# Mutations at the Interface of a Minibinder and a Zinc Finger MYM-Type Protein 1-like Protein

The target was a zinc finger MYM-type protein 1-like protein from Protostomia, possibly represented here by a single domain.

Target sequence: MAFTVRQSLLKCIRKAKYYDLMFDSTPDQAHREQMSEVVRYVEIDFEKKTLRVKEYFLCFIQISQKNAESLVEDILKQLEKDEMELQDCRSQCYDNVAVMAKHRSGVCQRISEKNNLVMFVKCNNHSLNLMGMQPNRIQ

Starting minibinder, 79 residues: PLPPAFQRANAPEGDPSRGRYYSIFADGGREAVLLVDPEAARRNPRLRRDNRRNLRRLLRRTRDPEDREALRDALDYLR

A model of the two together, with the target as the first chain:
């Protein structure tokens, strides 16, 4: 993703304030301990007075170690790099990443200690997430 | 039932975000407040407080009586 397009996306996410995170397996995850991060946020159209949920692939996150503390740290470091406040996160979904699902209880507890407004939801296995892994595609 | 002024965010069917995000528009549509999971917020005190804070912030800036009434109805829903 070009720097300008990525920065424009991050600006839209921060402007919307609230966001949801979805983590998914990558096509190449067997060789690379990593997961894809997809962000959903709500766009307000003041002309039409409507709300639309937007979903975009944001980045790959390298999985450092297979324990709850390290997985949370990997997520939080990525949010910090992107200047996204954890306090504005409202849901997270891990079910499609085996190491995250294995450590779900510990990850959920650690995230909740930092932001108890995060809802931990089940992922839907929609093909839409695969299209969301194209950083330059919007919609 | 949700107050009539609540507008639900459009999301594809099957999207886990469907039905979680609502808004109320005010000031001729120039302002809005985003509400997160307002039905669940009735059972979750921290979500309720967060939504109520955003509603009160918009209410303080709103002059139109019809818009103020809609915001008060939303606050009553989240009482």
């Amino acid at each position: 993703m070009a720097f300008t397009v990525r920065q424009s996306l991050l600006k839209c996410i921060r402007k919307a304030k609230y966001y949801d995170l979805m983590f998914d397996s990558t096509p190449d995850q067997a060789h690379r301990e990593q997961m894809s991060e997809v962000v959903r946020y709500v766009e307000i159209d003041f002309e039409k007075k409507t709300l639309r949920v937007k979903e975009y692939f944001l980045c790959f996150i390298q999985i450092s170690q297979k324990n709850a503390e390290s997985l949370v740290e990997d997520i939080l470091k990525q949010l910090e790099k992107d200047e996204m406040e954890l306090q504005d996160c409202r849901s997270q979904c891990y079910d499609n990443v085996a190491v995250m699902a294995k450590h779900r209880s510990g990850v959920c507890q650690r995230i909740s200690e930092k932001n108890n407004l995060v809802m931990f939801v089940k992922c839907n296995n929609h093909s839409l997430n695969l299209m969301g892994m194209q950083p330059n595609r919007i919609q | 039932p949700l107050p009539p002024a609540f507008q639900r965010a459009n999301a594809p069917e099957g999207d886990p975000s469907r039905g979680r995000y609502y808004s109320i528009f005010a000031d001729g549509g120039r302002e809005a407040v985003l509400l997160v999971d307002p039905e669940a917020a009735r059972r979750n005190p921290r979500l309720r407080r967060d939504n109520r804070r955003n509603l009160r912030r918009l209410l303080r800036r709103t002059r139109d009586p019809e818009d103020r009434e809609a915001l008060r109805d939303a606050l009553d829903y989240l009482r």

The structures and the effects on binding described below are plausible, but all of them are computed and none has been measured.

## The paired strands and the second helix

The first variant carried one mutation, valine 36 to glutamine, in the second strand of the binder. Predicted affinity decreased sharply, and the starting design remained the reference. In the reference, Val36 lay against Tyr18 and Arg90 of the target. Gln36 lost both neighbors and rested on the target's Lys49 instead, in a different binding pose. A likely reason is polarity: glutamine is poorly suited to replace a small hydrophobic side chain beside an aromatic ring.

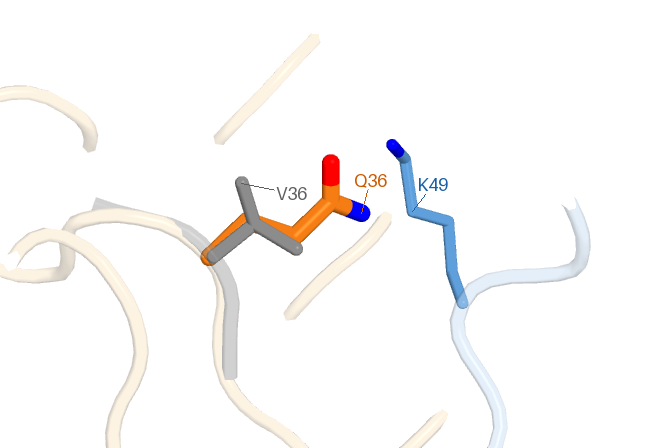
Valine 36 to glutamine, with the old side chain in gray, the new one in orange and the target's Lys49 in blue; the old binder is laid onto the new pose. These views use one predicted model apiece and draw its polar contacts as dashes; the text follows the consensus of the predictions, so the two can differ.

The next variant combined tyrosine 21 to aspartate, in the first strand, with arginine 46 to lysine, in the second helix. The pair was computed to be strongly unfavorable, and the reference did not change. Tyr21 had hydrogen-bonded to the target's Asp20 and lain against Asp20 and Val42, while Arg46 had hydrogen-bonded to Asn116 and covered Asn116 and Leu117. The variant could not be placed reliably on the target, so its new contacts are unknown. Asp21 would bring a negative charge towards the negative Asp20, which may have contributed, but the two mutations were not separated.

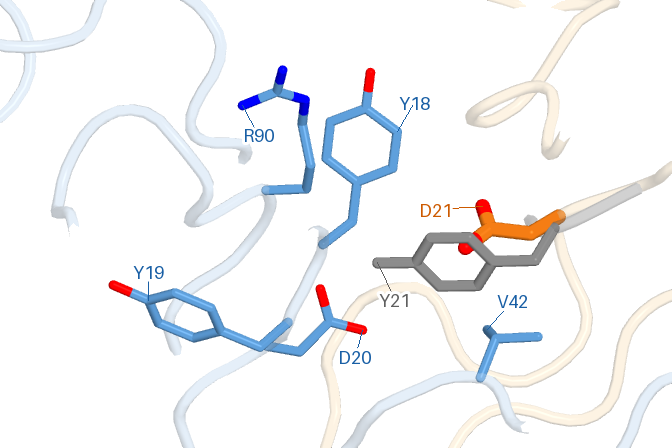
Tyrosine 21 to aspartate, with the target's Tyr18, Tyr19, Asp20, Val42 and Arg90; the variant is laid onto the earlier design's pose.

Tyrosine 21 to histidine was then paired with valine 36 to leucine, so that both strands changed at once. Predicted affinity was again much lower than that of the reference, which was retained. His21 lost the hydrogen bond to the target's Asp20 and made only a marginal contact with Leu51, and Leu36 kept no lasting partner. The pose shifted, and the binder's Asp50 lost its hydrogen bond to the target's Tyr18. The larger leucine may have fitted poorly where valine had been, although the share of each mutation is unresolved.

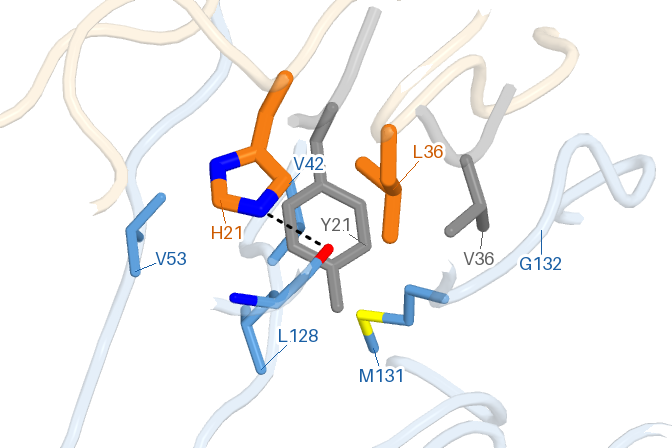
Tyrosine 21 to histidine and valine 36 to leucine, with the target's Val42, Val53, Leu128, Met131 and Gly132; the old binder is laid onto the new pose.

## The second strand and the loop before the first

Glutamate 31 to aspartate, in the second strand, was tested alone. Predicted affinity increased, and this variant became the new reference. The side chain grazed the target's Phe46 both before and after the mutation, and its negative charge was preserved. The one recorded gain lay elsewhere, where the binder's Gln7 came to rest on the target's Leu51. These contacts do not clearly explain the improvement.

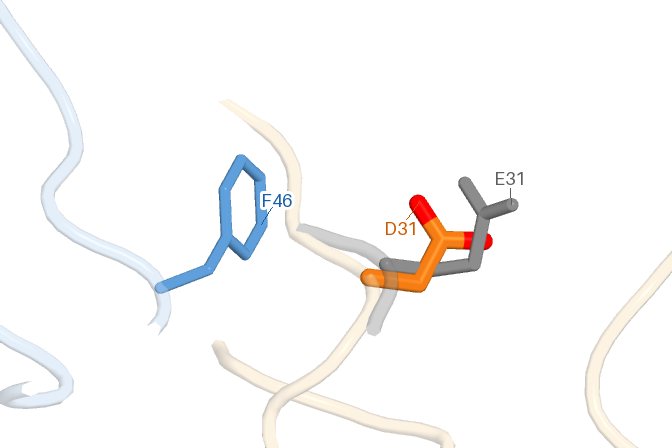
Glutamate 31 to aspartate, with the target's Phe46.

Two mutations were added to that reference: aspartate 15 to serine, in the loop before the first strand, and leucine 34 to threonine, in the second strand. Predicted affinity was higher, and the variant carrying both became the reference. Asp15 had formed a salt bridge with the target's Arg40 but also sat near the like-charged Glu55. Ser15 gave up the salt bridge and only skimmed Arg40, Pro135 and Ile138. Thr34 kept its contact with Tyr18 but lost the one with Val42, and the binder's Phe25 no longer reached Thr50. Relief of the repulsion from Glu55 is one possible reason for the gain, but the contacts mostly show losses and the mutations were not tested apart.

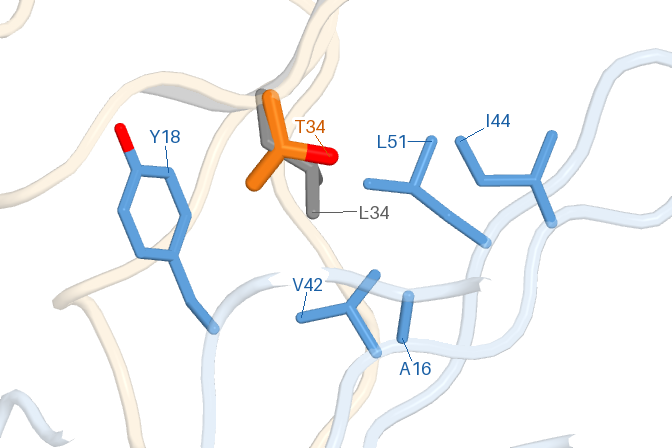
Leucine 34 to threonine, with the target's Ala16, Tyr18, Val42, Ile44 and Leu51.

## Proline 16 and position 34

Proline 16 to phenylalanine changed the same loop. Predicted affinity decreased, and the reference was kept. Pro16 had rested on the target's Arg40 and Val121. Phe16 reached more of the surface, touching Asp20, Met22, Arg40 and Cys93, but it lost Val121 and the pose shifted. The bulk of the ring probably forced that movement.

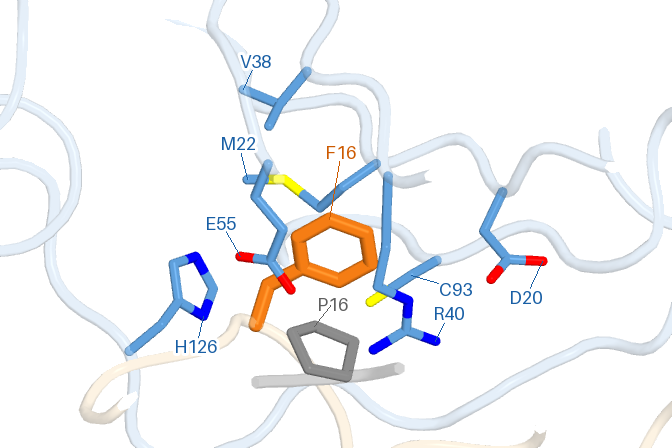
Proline 16 to phenylalanine, with the target's Asp20, Met22, Val38, Arg40, Glu55, Cys93 and His126; the old binder is laid onto the new pose.

Threonine 34 to tyrosine revisited the second strand. The mutation was computed to be strongly unfavorable, and it was not carried forward. Tyr34 kept the target's Tyr18 and added Ile44, yet the pose shifted. The binder's Ser17 lost its hydrogen bond to Asp20, and Arg20 lost both its hydrogen bond to the backbone of Arg90 and its packing against Met119. Arg53 of the binder also came near the like-charged Arg90. The extra size of tyrosine seems to have cost more than its local contact returned.

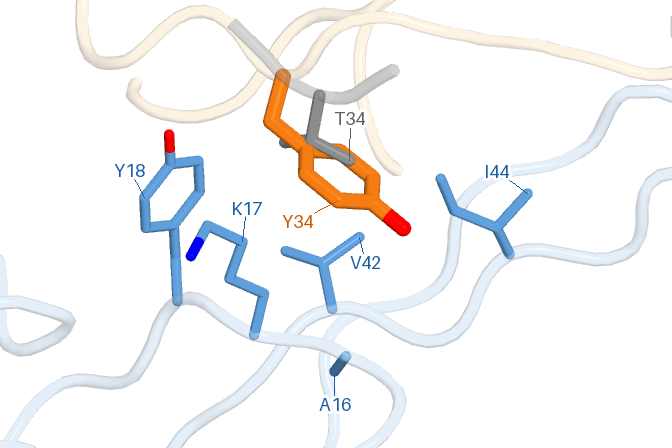
Threonine 34 to tyrosine, with the target's Ala16, Lys17, Tyr18, Val42 and Ile44.

Proline 16 to glutamate was paired with asparagine 54 to glutamate, in the second helix. Predicted affinity was lower, and the reference stood. Glu16 kept the contacts with the target's Arg40 and Val121 and added a salt bridge with Arg40. Asn54 had hydrogen-bonded to Tyr18, whereas Glu54 lay against Lys17 without that bond. The lost hydrogen bond may have outweighed the added charge pair, but the variant does not isolate either effect.

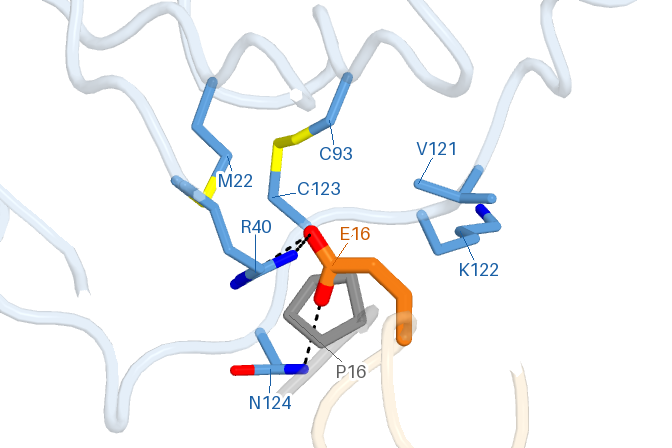
Proline 16 to glutamate, with the target's Met22, Arg40, Cys93, Val121, Lys122, Cys123 and Asn124.

## The start of the first strand

Tyrosine 21 to leucine was tested alone. Predicted affinity fell steeply, and the reference was unchanged. Tyr21 had joined a hydrogen bond to the target's Asp20 with packing on Asp20 and Val42, whereas the leucine variant had no dependable pose. Leucine is hydrophobic but cannot form a side-chain hydrogen bond, which may be why it could not stand in for tyrosine.

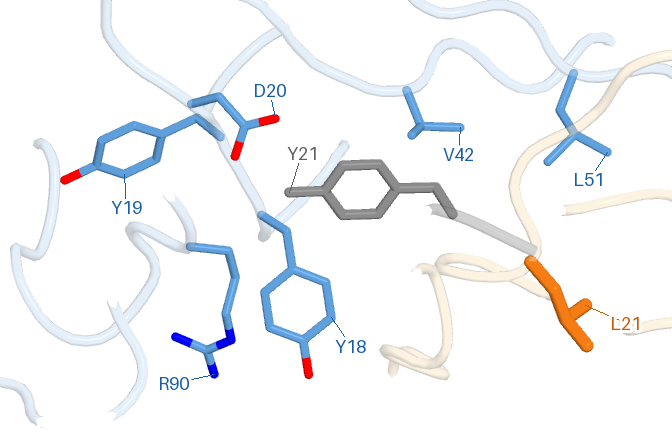
Tyrosine 21 to leucine, with the target's Tyr18, Tyr19, Asp20, Val42, Leu51 and Arg90; the variant is laid onto the earlier design's pose.

Serine 17 to threonine and arginine 20 to methionine altered the loop leading into this strand. Together they were computed to be strongly unfavorable and were not retained. Thr17 still lay against the target's Asp20 but lost the hydrogen bond to it and the contact with Val53. Met20 kept its packing on Arg90 and Met119 but lost the salt bridge with Asp20 and the hydrogen bond to the backbone of Arg90. Elsewhere on the binder, Ser15 gained a hydrogen bond to Arg40 and Tyr21 a contact with Tyr18, while Gln7 lost Leu51 and Asn10 lost Arg52. Methionine carries no charge to pair with Asp20, a probable though unisolated part of the loss.

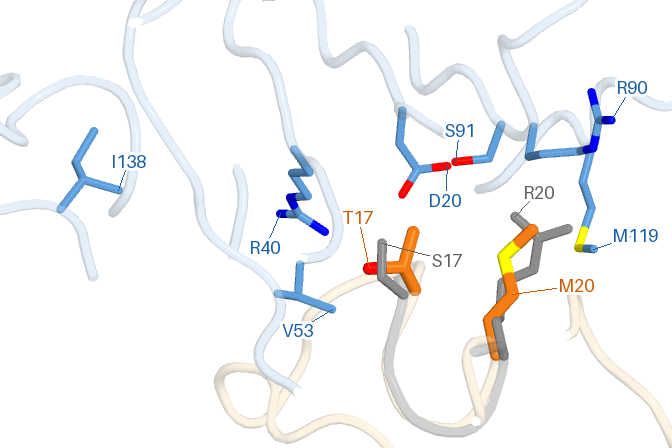
Arginine 20 to methionine and serine 17 to threonine, with the target's Asp20, Arg40, Val53, Arg90, Ser91, Met119 and Ile138.

## The glycine turn

Glycine 14 to alanine, in the loop, was combined with arginine 46 to asparagine, in the second helix. Predicted affinity decreased sharply, leaving the reference in place. Gly14 had formed a backbone-to-backbone hydrogen bond with the target's Arg137, and Arg46 a hydrogen bond to Asn116. No trustworthy pose was obtained for the variant, so the contacts cannot show which mutation did the damage.

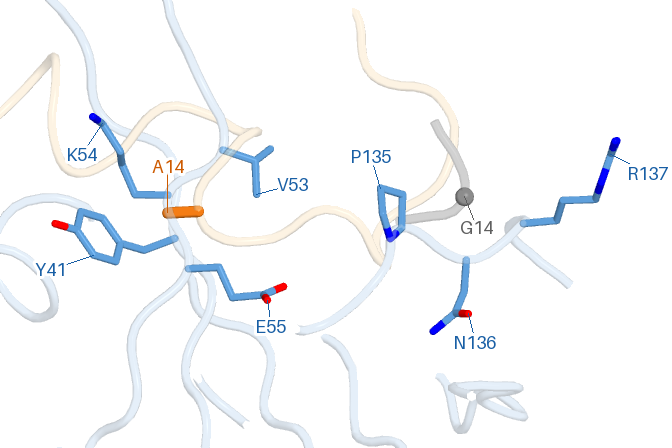
Glycine 14 to alanine, with the target's Tyr41, Val53, Lys54, Glu55, Pro135, Asn136 and Arg137; the variant is laid onto the earlier design's pose.

Glycine 14 to proline tested the position by itself. Predicted affinity was far lower, and the mutation was discarded. Pro14 held no lasting contact with the target, the backbone bond to Arg137 disappeared and the pose shifted. The binder's Asn10 and Arg20 also lost their contacts with Arg52 and Met119. Proline is bulkier and more rigid than glycine, which probably disturbed the loop.

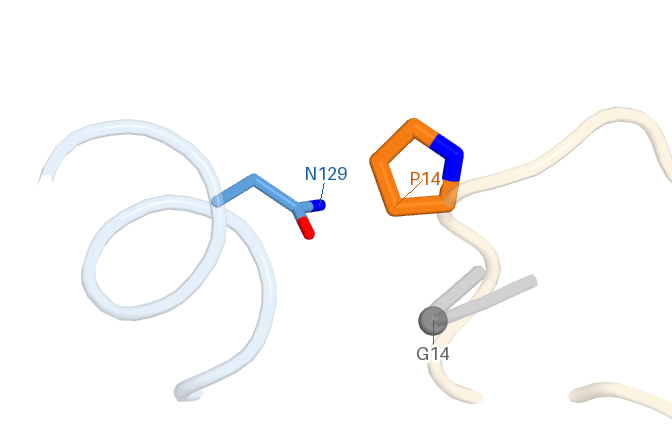
Glycine 14 to proline, with the target's Asn129; the old binder is laid onto the new pose.

## The junction of loop and strand

Arginine 20 to phenylalanine was joined by tyrosine 21 to histidine. The combination was computed to be strongly unfavorable, and the reference was kept. His21 preserved the hydrogen bond to the target's Asp20 and touched Val42 and Arg90. Phe20, however, lost every contact made by Arg20 and merely brushed Arg40. As the pose shifted, the binder's Ser15 gained hydrogen bonds to Arg40 and Glu55 and Pro16 reached Met22, but Ser17 lost its bond to Asp20, Pro16 left Arg40 and Asn10 left Arg52. The missing positive charge at position 20 is a plausible cause, though not a proven one.

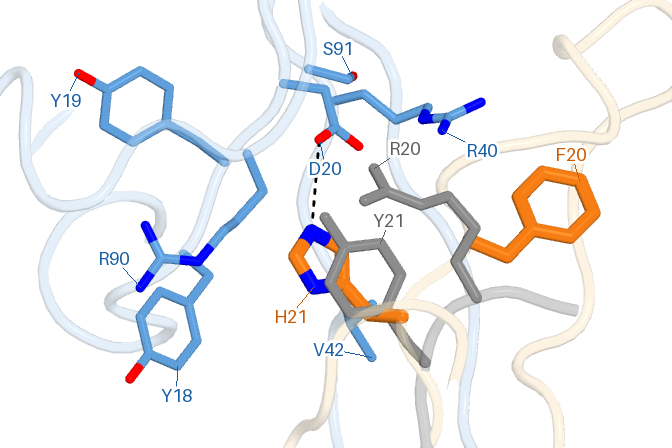
Tyrosine 21 to histidine and arginine 20 to phenylalanine, with the target's Tyr18, Tyr19, Asp20, Arg40, Val42, Arg90 and Ser91.

Proline 16 to glutamate appeared again, now with arginine 30 to glycine in the second strand. Predicted affinity dropped heavily, and the reference remained. Arg30 had made only slight contact with the target's Phe46, while Pro16 had rested on Arg40 and Val121. The variant gave no reliable pose, so its contacts offer no explanation. Glycine's flexibility may have weakened the strand, but this was not tested alone.

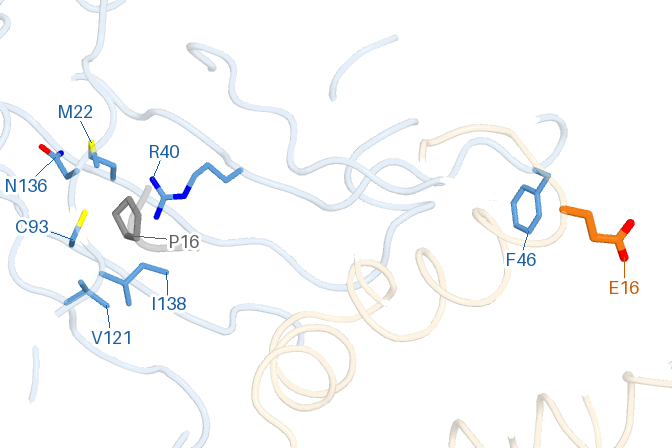
Proline 16 to glutamate, with the target's Met22, Arg40, Phe46, Cys93, Val121, Asn136 and Ile138; the variant is laid onto the earlier design's pose.

## The second helix

Leucine 47 to glutamate and asparagine 54 to aspartate both fell in the second helix. Predicted affinity was much lower, and neither mutation was kept. Glu47 retained the target's Leu117 and gained a hydrogen bond to Tyr18 and a salt bridge with Arg90, and the binder's Arg46 found a hydrogen bond to Gln87. Against this, Asp54 lost its hydrogen bond to Tyr18 and only grazed Lys17. The pose shifted, and Asn10 lost its backbone hydrogen bonds with Leu51 and Val53 as well as its contact with Arg52. The new polar contacts apparently did not repay those losses.

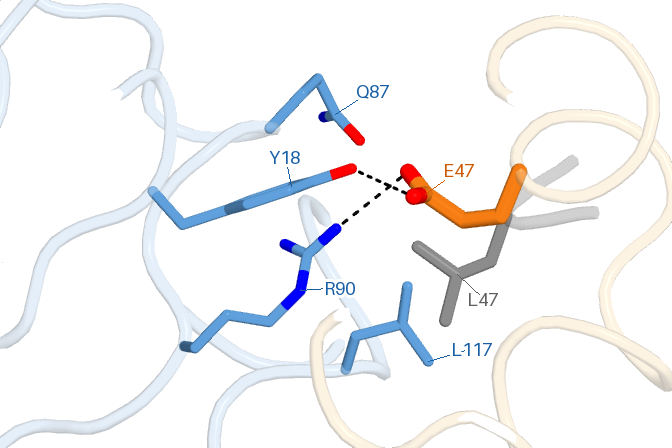
Leucine 47 to glutamate, with the target's Tyr18, Gln87, Arg90 and Leu117; the old binder is laid onto the new pose.

## The N-terminal loop

Arginine 8 to valine changed the loop near the binder's N-terminus. Predicted affinity decreased, and the reference was not replaced. Both side chains made only marginal contact with the target's Leu51. The binder's Phe25 regained Thr50, while Asn10 lost Arg52. These small exchanges do not readily explain the result.

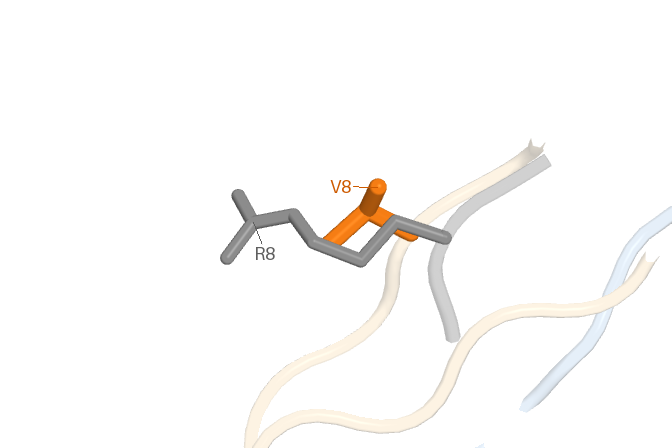
Arginine 8 to valine; no target residue is close enough to be drawn.

## The complete interface

The best design overall was the reference carrying aspartate 15 to serine, glutamate 31 to aspartate and leucine 34 to threonine. Its predicted affinity was far higher than that of the starting design.

Final design: PLPPAFQRANAPEGSPSRGRYYSIFADGGRDAVTLVDPEAARRNPRLRRDNRRNLRRLLRRTRDPEDREALRDALDYLR

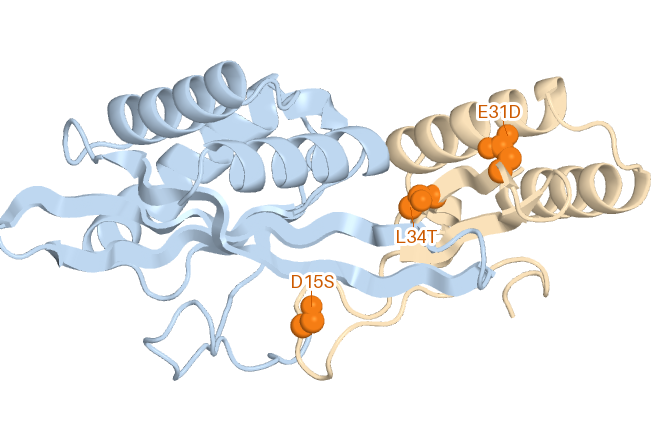
The whole final complex, with the target in pale blue, the binder in pale orange and the side chains that differ from the start as orange spheres.

## What this target wants from a binder

The predictions favor tyrosine at position 21, where it meets the target's Asp20 and Val42. Leucine failed there alone, and aspartate and histidine failed in combinations. Position 20 appears to need arginine for Asp20 and the backbone of Arg90, although its uncharged replacements were tried only alongside other mutations. Serine 17 also bonds to Asp20, but its own importance was not isolated.

Position 36 suits valine, a small hydrophobic residue beside Tyr18 and Arg90; glutamine was strongly unfavorable alone. At position 34, threonine is favored over the much larger tyrosine, while its advantage over leucine was seen only together with serine 15. Glycine is the safest choice at position 14, next to Arg137, and proline should be avoided there. Proline remains preferred at position 16: phenylalanine was unfavorable alone, and glutamate lost in both of its pairings despite a possible salt bridge with Arg40.

In the second helix, the predictions favor keeping Arg46, Leu47 and Asn54, with the doubt that each was changed only in combination. Aspartate at 31 and arginine at 8 are also favored, for reasons the contacts do not reveal. More broadly, a new contact was a poor guide to success when the pose shifted and established bonds elsewhere were lost.